Nanobody variants against a pyridoxamine 5'-phosphate oxidase

The target is an FMN-binding pyridoxamine 5'-phosphate oxidase from Actinomycetes.

Target sequence: MSSSSQTEQQQITFDEVSGLLAEARNYWICTVRPDSRPHAAPVWAVWRNGCVVFSSPDSTVKARNLETNAEATVHLESGDEVVIVDGHATRVDDEDELRALGAAFTEKYGAITGVAYDLVQARSMGMAVISVRAEVVRGWHAGAAFMANRWTLGPDGLPVAQTSVNAADLA

Starting nanobody, numbered sequentially along the chain: EVKLVESGGGLVQPGGSLRLSCAASGSIFDFYQMGWYRQTPGKQRDLVADITDSGKTNYGDSVKGRFTISRDNTKNTVYLQMNSLKPEDTAVYYCYGIMDIGPVYWGQGTQVTVSS

A model of the two together, with the target as the first chain:
Amino acid sequence: MSSSSQTEQQQITFDEVSGLLAEARNYWICTVRPDSRPHAAPVWAVWRNGCVVFSSPDSTVKARNLETNAEATVHLESGDEVVIVDGHATRVDDEDELRALGAAFTEKYGAITGVAYDLVQARSMGMAVISVRAEVVRGWHAGAAFMANRWTLGPDGLPVAQTSVNAADLA
Amino acid sequence: EVKLVESGGGLVQPGGSLRLSCAASGSIFDFYQMGWYRQTPGKQRDLVADITDSGKTNYGDSVKGRFTISRDNTKNTVYLQMNSLKPEDTAVYYCYGIMDIGPVYWGQGTQVTVSS
Repeated sequence: MSSSSQTEQQQITFDEVSGLLAEARNYWICTVRPDSRPHAAPVWAVWRNGCVVFSSPDSTVKARNLETNAEATVHLESGDEVVIVDGHATRVDDEDELRALGAAFTEKYGAITGVAYDLVQARSMGMAVISVRAEVVRGWHAGAAFMANRWTLGPDGLPVAQTSVNAADLA
Repeated sequence: EVKLVESGGGLVQPGGSLRLSCAASGSIFDFYQMGWYRQTPGKQRDLVADITDSGKTNYGDSVKGRFTISRDNTKNTVYLQMNSLKPEDTAVYYCYGIMDIGPVYWGQGTQVTVSS
């Protein structure tokens, strides 16, 4: 149970946000359709080097949307520990990178799936591996909404700027 | 545990027909796409055919017009009707399934032999 910390406002840190991104089982990806309508879908993903990386069949709506508009938002499930990533999607085609990602997926999800991820093979079979490079990350704790944080990330996936703002300005 | 089990393979004369089946069991999620690859000794697996949950099909060039893929989503089962079989169709046929979320799953394979 939350204790005396409920009477003190605690600002979510980037380390907490990074931990939540690494540990999440499900992620929501939001993409833009060709007619500008929003789309949201759940994915499994790994948080790696400042990127949210997931796989999806090439023919899914989310995969097709990202071909025409690479801007994406990824957010976690909780409205109580909010994490929202805005970023730019690219395909992963390098085989050494796909092997490393396959190992990361297998480590994270292999106990659930019962089989290892082979992303090189999967890509040859019509699966896209898509990396959303985080440009902006937003986060806050419920009850501390006016202590929300916005981070701008550099190309190494580390914060280069931080703004503490009201969550309503980030929602 | 998710399992894909093929059946229907065997020995057939050139010009004959076979129907392969592949049933998925233990699946928590529906497969987005199911299909078949085939492999001859010493070669890579080649696409034979696949079909999405909405019924969109795709065929390898060497089997177009001769093979027909279909699926029964209520039974998580995919079928491959193979007509006008040729000796070059001789291979182990592997069922596969792709989920929207998750890895690729493979069956154990079933032998098809086309010989007089």

Every structure here is computed, and whether a replacement strengthens, weakens or maintains binding is predicted rather than measured.

We begin with Tyr32Asn in the binder's CDR1 and Gly102Trp in CDR3. This variant comes out behind the starting design in the prediction. The tryptophan reaches target Trp44 and Thr113, and hydrogen bonds form elsewhere. But the shorter asparagine keeps only target Pro57, giving up tyrosine's contact with Thr60 and its hydrogen bond to Ser59. Either replacement could be responsible.

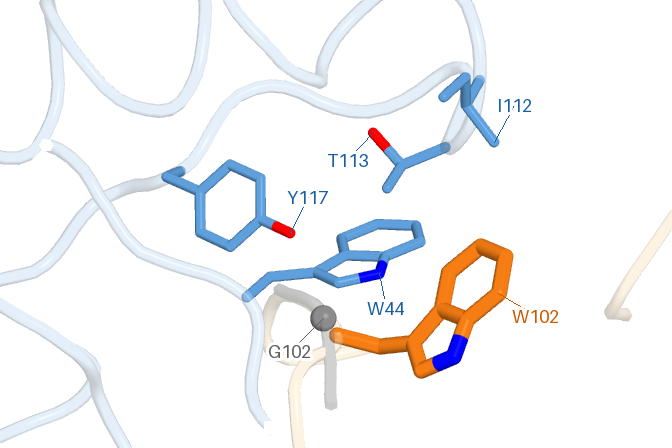
Gly102Trp near target Trp44, Thr113 and Tyr117, with the old side chain gray, the new one orange and target residues blue. The close-ups each come from a single predicted structure, whose polar contacts are dashed; some don't hold up in repeat predictions, and the text doesn't count them.

Next come Asp100Thr, Ile101Phe and Tyr105Gly, all in CDR3. The prediction puts them far behind the start. Phenylalanine covers the same target residues as isoleucine, Pro42, Val43 and Trp44. Uncharged threonine loses the salt bridge to target Lys62, while glycine gives up tyrosine's hydrogen bond to the target's Thr113 backbone and most of its contact with Val115.

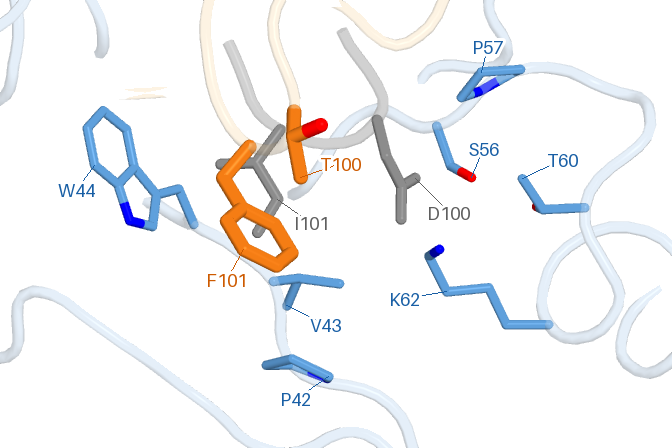
Ile101Phe and Asp100Thr with target Pro42, Val43, Trp44 and Lys62.

Now take Ile101Trp with Pro103Phe. This pair also falls far behind in the prediction. The phenylalanine trades target Val115 for the aromatic Trp44, Phe105 and Tyr109, but the tryptophan loses target Pro42, and binder Val104 leaves target Ala122. Two large rings may be more than this loop can seat comfortably.

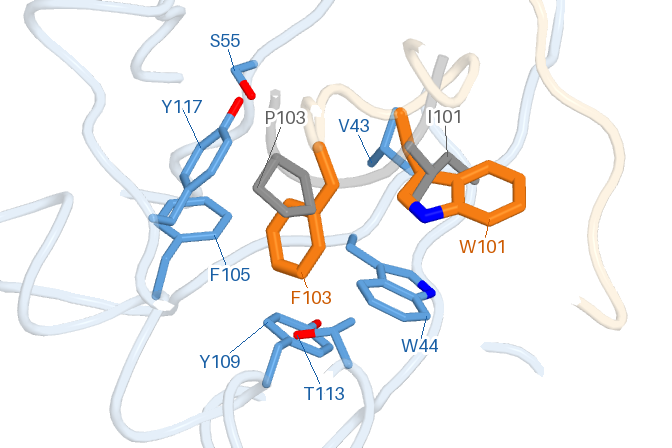
Pro103Phe and Ile101Trp among target Trp44, Phe105, Tyr109 and Tyr117.

With Gly102Ala and Tyr105Lys, predicted binding comes out far behind the start. Alanine, like glycine, only grazes the target. Lysine still lies against target Val115 but makes no hydrogen bond to Thr113, and binder Pro103 loses that threonine too. A flexible, charged chain seems a poor substitute for the tyrosine.

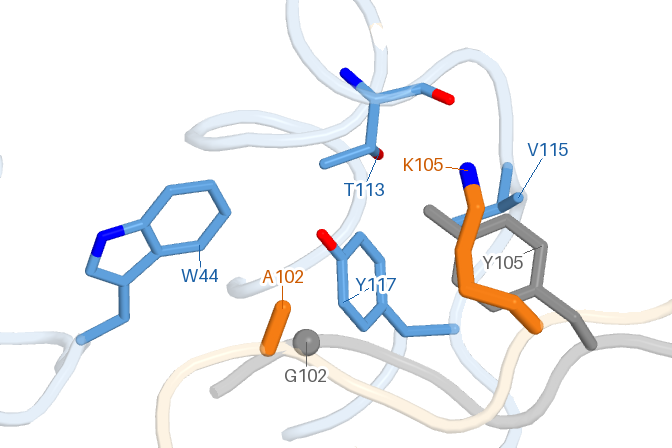
Tyr105Lys and Gly102Ala beside target Trp44, Thr113, Val115 and Tyr117.

The next variant combines Tyr96Trp, Ile98Leu and Tyr105Phe in CDR3, and it comes out behind in the prediction. Binder positions 96 and 98 keep their target partners, Met125 and Met127 respectively. Phenylalanine touches target Thr113 but has no hydroxyl to bond with its backbone, and it loses Val115. That is a plausible cost, though not an isolated one.

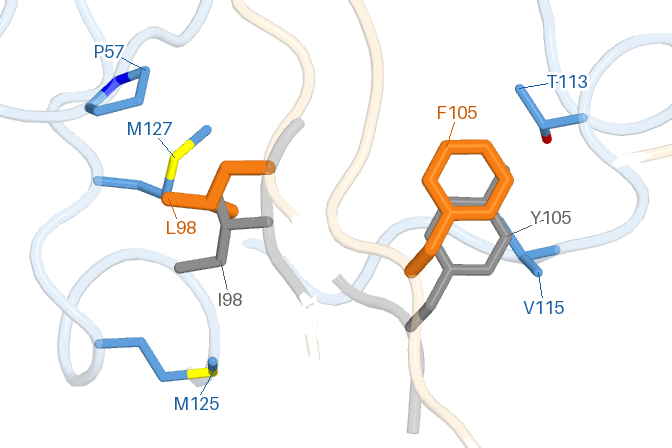
Ile98Leu and Tyr105Phe with target Thr113, Val115, Met125 and Met127.

Consider Gln33Arg in CDR1, together with Ile101Glu and Pro103Ala. These come out ahead of the start in the prediction. Where glutamine only brushed target Met125, the longer arginine hydrogen-bonds to its backbone. Glutamate leaves target Pro42 and Val43, keeps Trp44, and both touches and hydrogen-bonds to Tyr117. Alanine retains only target Tyr117, and binder Asp100 loses its salt bridge. The new hydrogen bonds may outweigh those losses. All three replacements carry forward as the current lead.

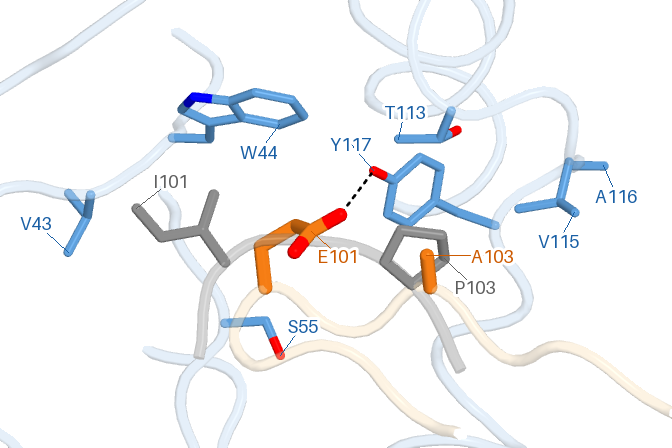
Ile101Glu and Pro103Ala near target Val43, Trp44, Thr113 and Tyr117.

On this lead, Ala103Leu and Tyr105His land far behind in the prediction. Leucine adds contacts with target Trp44 and Phe105, but the binder shifts and its Glu101 comes away from target Tyr117. Histidine stays beside target Thr113 and Val115 without tyrosine's hydrogen bond. Once again, bulk at binder position 103 may be disturbing its neighbors.

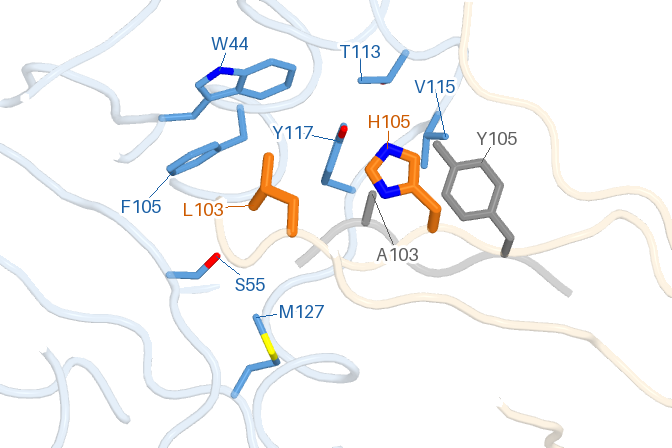
Ala103Leu and Tyr105His with target Trp44, Phe105, Thr113, Val115 and Tyr117.

Then we have two conservative CDR3 replacements, Ile98Leu and Val104Ile. The prediction places them ahead of the current lead. Leucine keeps target Met127 and exchanges Ala122 for Met125. Isoleucine, one carbon larger than valine, extends from target Met125 to Gln121 and Ala122, although binder Trp106 loses Gln121. Together they probably fit this largely nonpolar helical surface more closely, and both join the current lead.

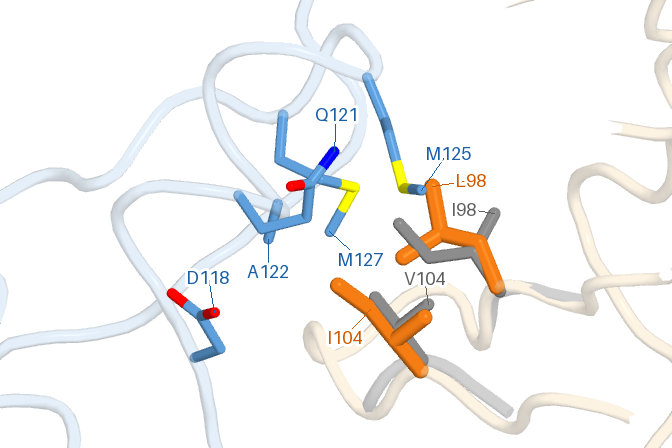
Val104Ile and Ile98Leu against target Gln121, Ala122, Met125 and Met127.

Phe29Ser in CDR1, paired with Gly102Ser, comes out about level with the current lead in the prediction. Binder position 29 has no lasting contact either way. Serine at 102 adds a hydrogen bond to target Ser55, where glycine made only glancing contacts, yet the pair shows no net benefit. Neither is kept.

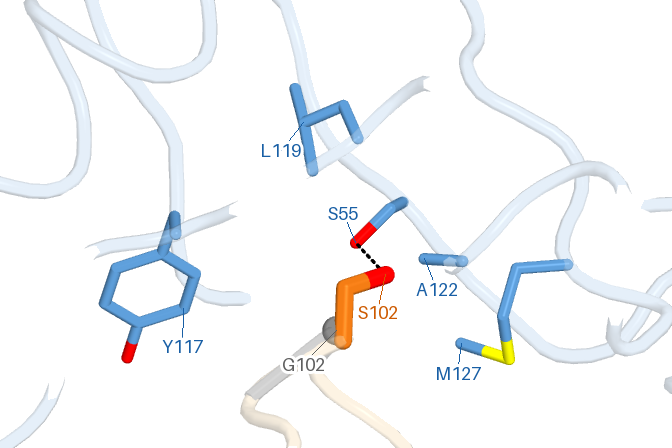
Gly102Ser near target Ser55, Tyr117, Ala122 and Met127.

Gly102Ser appears again, now with Lys56Ser in CDR2 and Met99Leu in CDR3. This time the variant is far behind in the prediction. The bond to target Ser55 recurs, binder position 56 stays off the target, and position 99 still only skims target Met127. Binder Glu101, however, loses its hold on target Tyr117. The replacements' own contacts don't explain this, so the effect may be indirect.

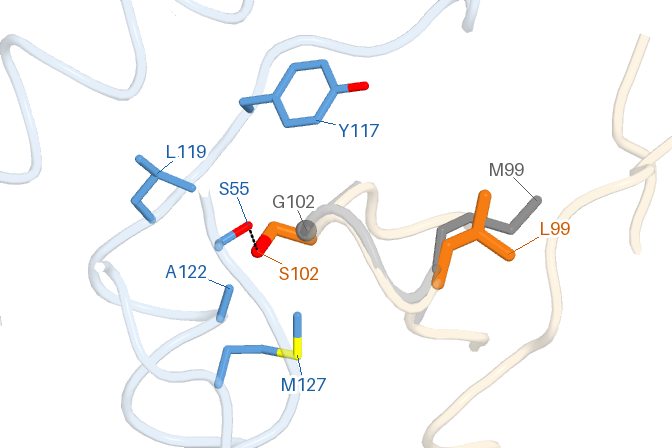
Gly102Ser and Met99Leu with target Ser55, Tyr117 and Met127.

What about Asp100Asn with Tyr105Gln? The prediction leaves them far behind the current lead. Aspartate rests against target Pro57 in the lead, and asparagine loosens that contact. Glutamine can form hydrogen bonds, but here it hardly reaches target Thr113 or Val115, suggesting that tyrosine's shape matters along with its polarity.

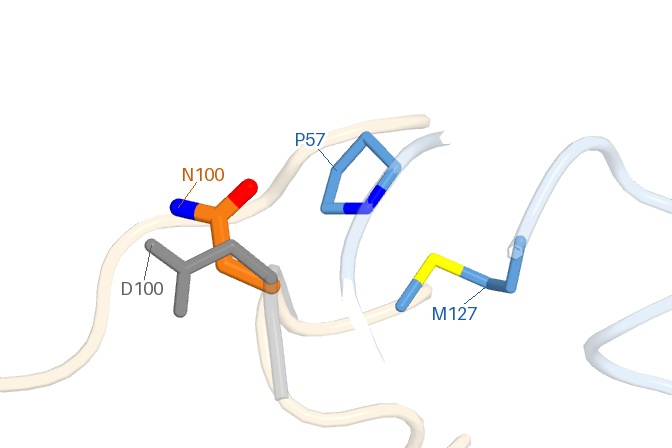
Asp100Asn beside target Pro57 and Met127.

Glu101Tyr and Ala103Pro together come out behind in the prediction. The restored proline regains target Thr113 and Val115. Tyrosine keeps target Trp44 but loses glutamate's contact and hydrogen bond with Tyr117, which the extra nonpolar contact apparently cannot make up for.

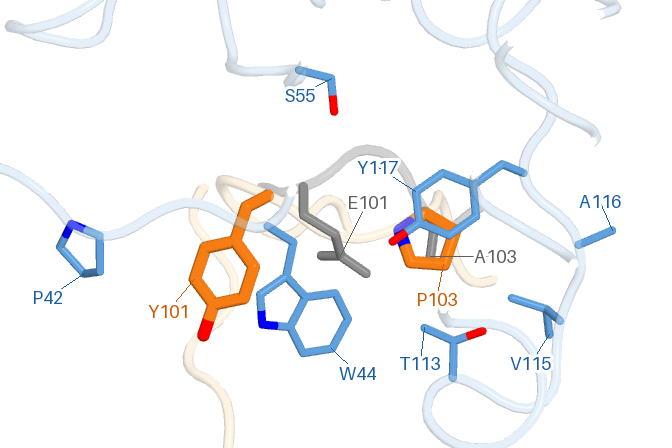
Glu101Tyr and Ala103Pro with target Trp44, Thr113, Val115 and Tyr117.

Turning to Arg33Val and Asp100Leu, we find a variant that trails the current lead in the prediction. Leucine preserves aspartate's contact with target Pro57. Valine, short and nonpolar, cannot supply arginine's hydrogen bond to the target's Met125 backbone, making it the likelier cause.

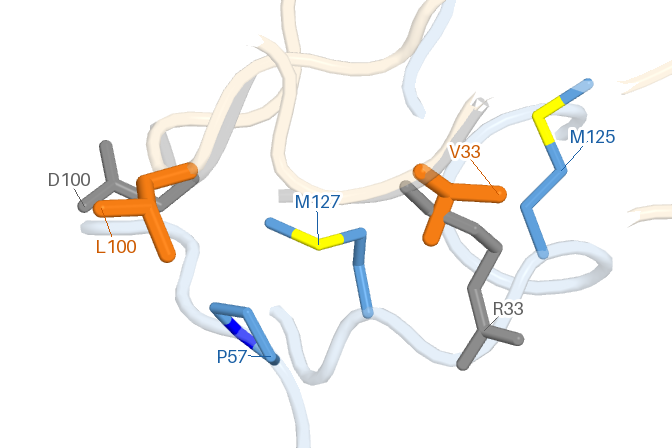
Asp100Leu and Arg33Val near target Pro57, Met125 and Met127.

Arg33Gln, Ala103Pro and Ile104Val restore three starting residues, and predicted binding drops far behind the current lead. Glutamine now manages the bond to the target's Met125 backbone, and proline adds target Thr113. But valine cedes target Gln121 to binder Trp106, and binder Glu101 leaves target Tyr117. Having the glutamate seems insufficient unless its neighbors position it.

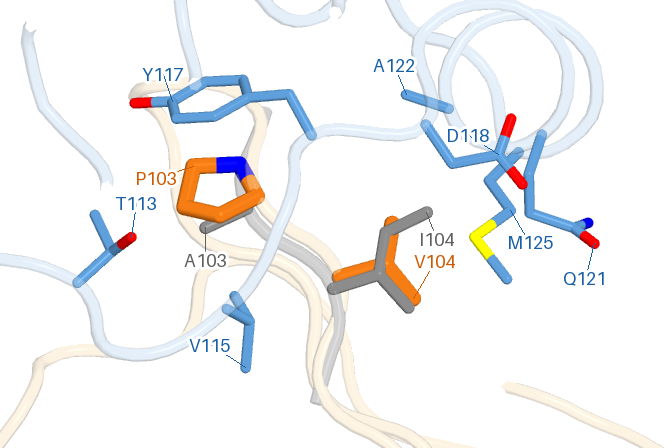
Ile104Val and Ala103Pro with target Thr113, Tyr117, Gln121, Ala122 and Met125.

The combination of Tyr32Ser, Glu101Met and Tyr105Phe comes out far behind in the prediction. Serine still meets target Pro57, though binder Asp100 no longer does. Methionine lies against target Val43 and Trp44 and bonds through its backbone to Ser55, but abandons Tyr117. Phenylalanine again lacks the bond to target Thr113. Nonpolar contact seems not to replace these side-chain hydrogen bonds.

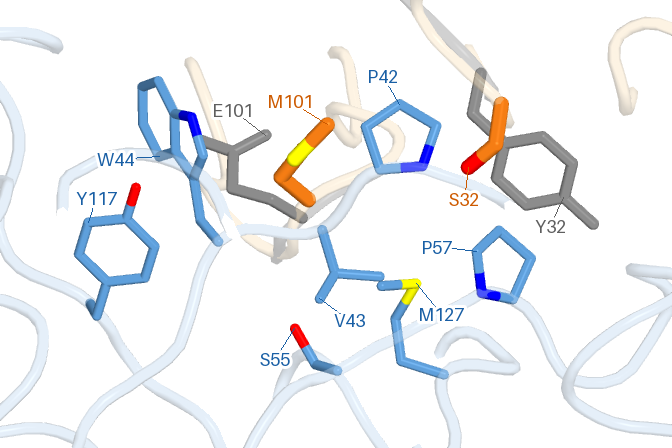
Glu101Met and Tyr32Ser with target Val43, Trp44, Ser55, Pro57 and Tyr117.

For Asp100Lys with Ile104Tyr, the predicted result is far behind the current lead. Lysine reverses the charge and leaves target Pro57. Tyrosine keeps target Ala122 and bonds to the Asp118 backbone, but loses Gln121 and Met125. Binder Arg33 and Glu101 also lose their hydrogen bonds, so the ring may be too large for this spot.

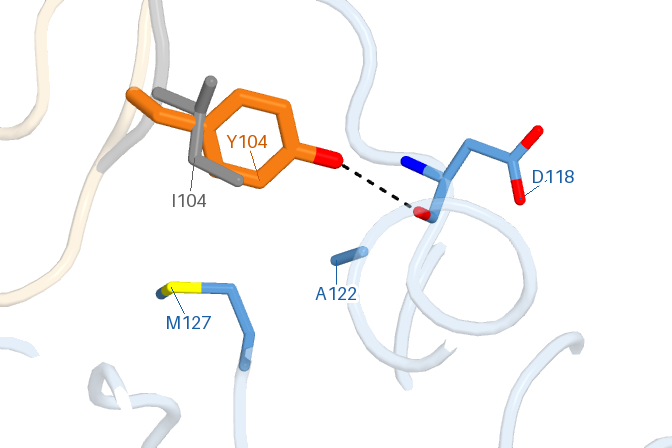
Ile104Tyr near target Asp118, Ala122 and Met127, with the old binder laid onto the new pose.

Tyr96Glu and Met99Phe put their variant far behind in the prediction. Previously, the tyrosine lay against target Met125 and the methionine brushed Met127. Now the binder has no reliably predicted placement, so we cannot read new contacts. A charge facing nonpolar Met125 could be costly, but the phenylalanine may contribute too.

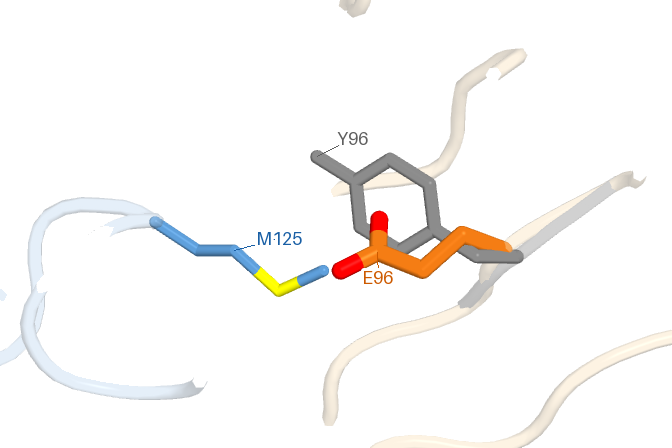
Tyr96Glu beside target Met125, with the variant laid onto the earlier design's pose.

The best design overall is therefore the current lead, carrying Gln33Arg, Ile98Leu, Ile101Glu, Pro103Ala and Val104Ile. It comes out far ahead of the start in the prediction, with a confidently modelled interface.

Final sequence: EVKLVESGGGLVQPGGSLRLSCAASGSIFDFYRMGWYRQTPGKQRDLVADITDSGKTNYGDSVKGRFTISRDNTKNTVYLQMNSLKPEDTAVYYCYGLMDEGAIYWGQGTQVTVSS

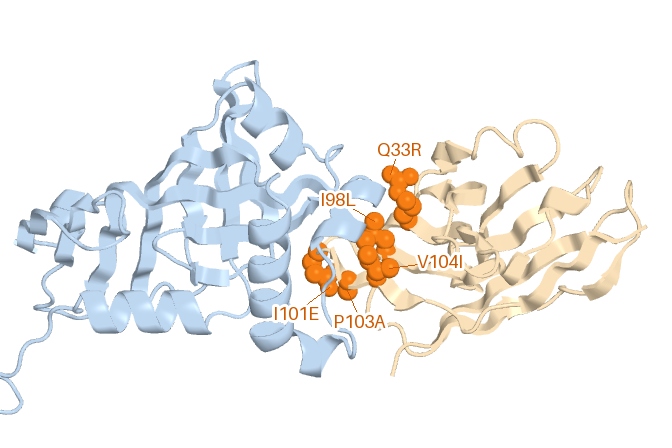
The whole final complex, with the target pale blue, the binder pale orange and side chains that differ from the start as orange spheres.

So what does this target want? The predictions favor nonpolar cover around its Ala122, Met125 and Met127, supplied by medium-sized aliphatic chains at binder Leu98 and Ile104 and by rings at Tyr96 and the framework's Tyr37 and Trp106. They also favor well-placed hydrogen bonds: binder Arg33 to the target's Met125 backbone, Glu101 to target Tyr117, and Tyr105 to the target's Thr113 backbone. A small alanine at binder position 103 suits that arrangement, while binder Tyr32 and Asp100 rest against target Pro57.

The predictions argue against replacing binder Tyr105, adding bulk at 103, or putting a ring at 104 or a charge at 96. Because replacements always came in groups, these preferences are inferences. Above all, the predictions disfavor new contacts that come at the expense of the hydrogen bonds to target Tyr117 and Thr113.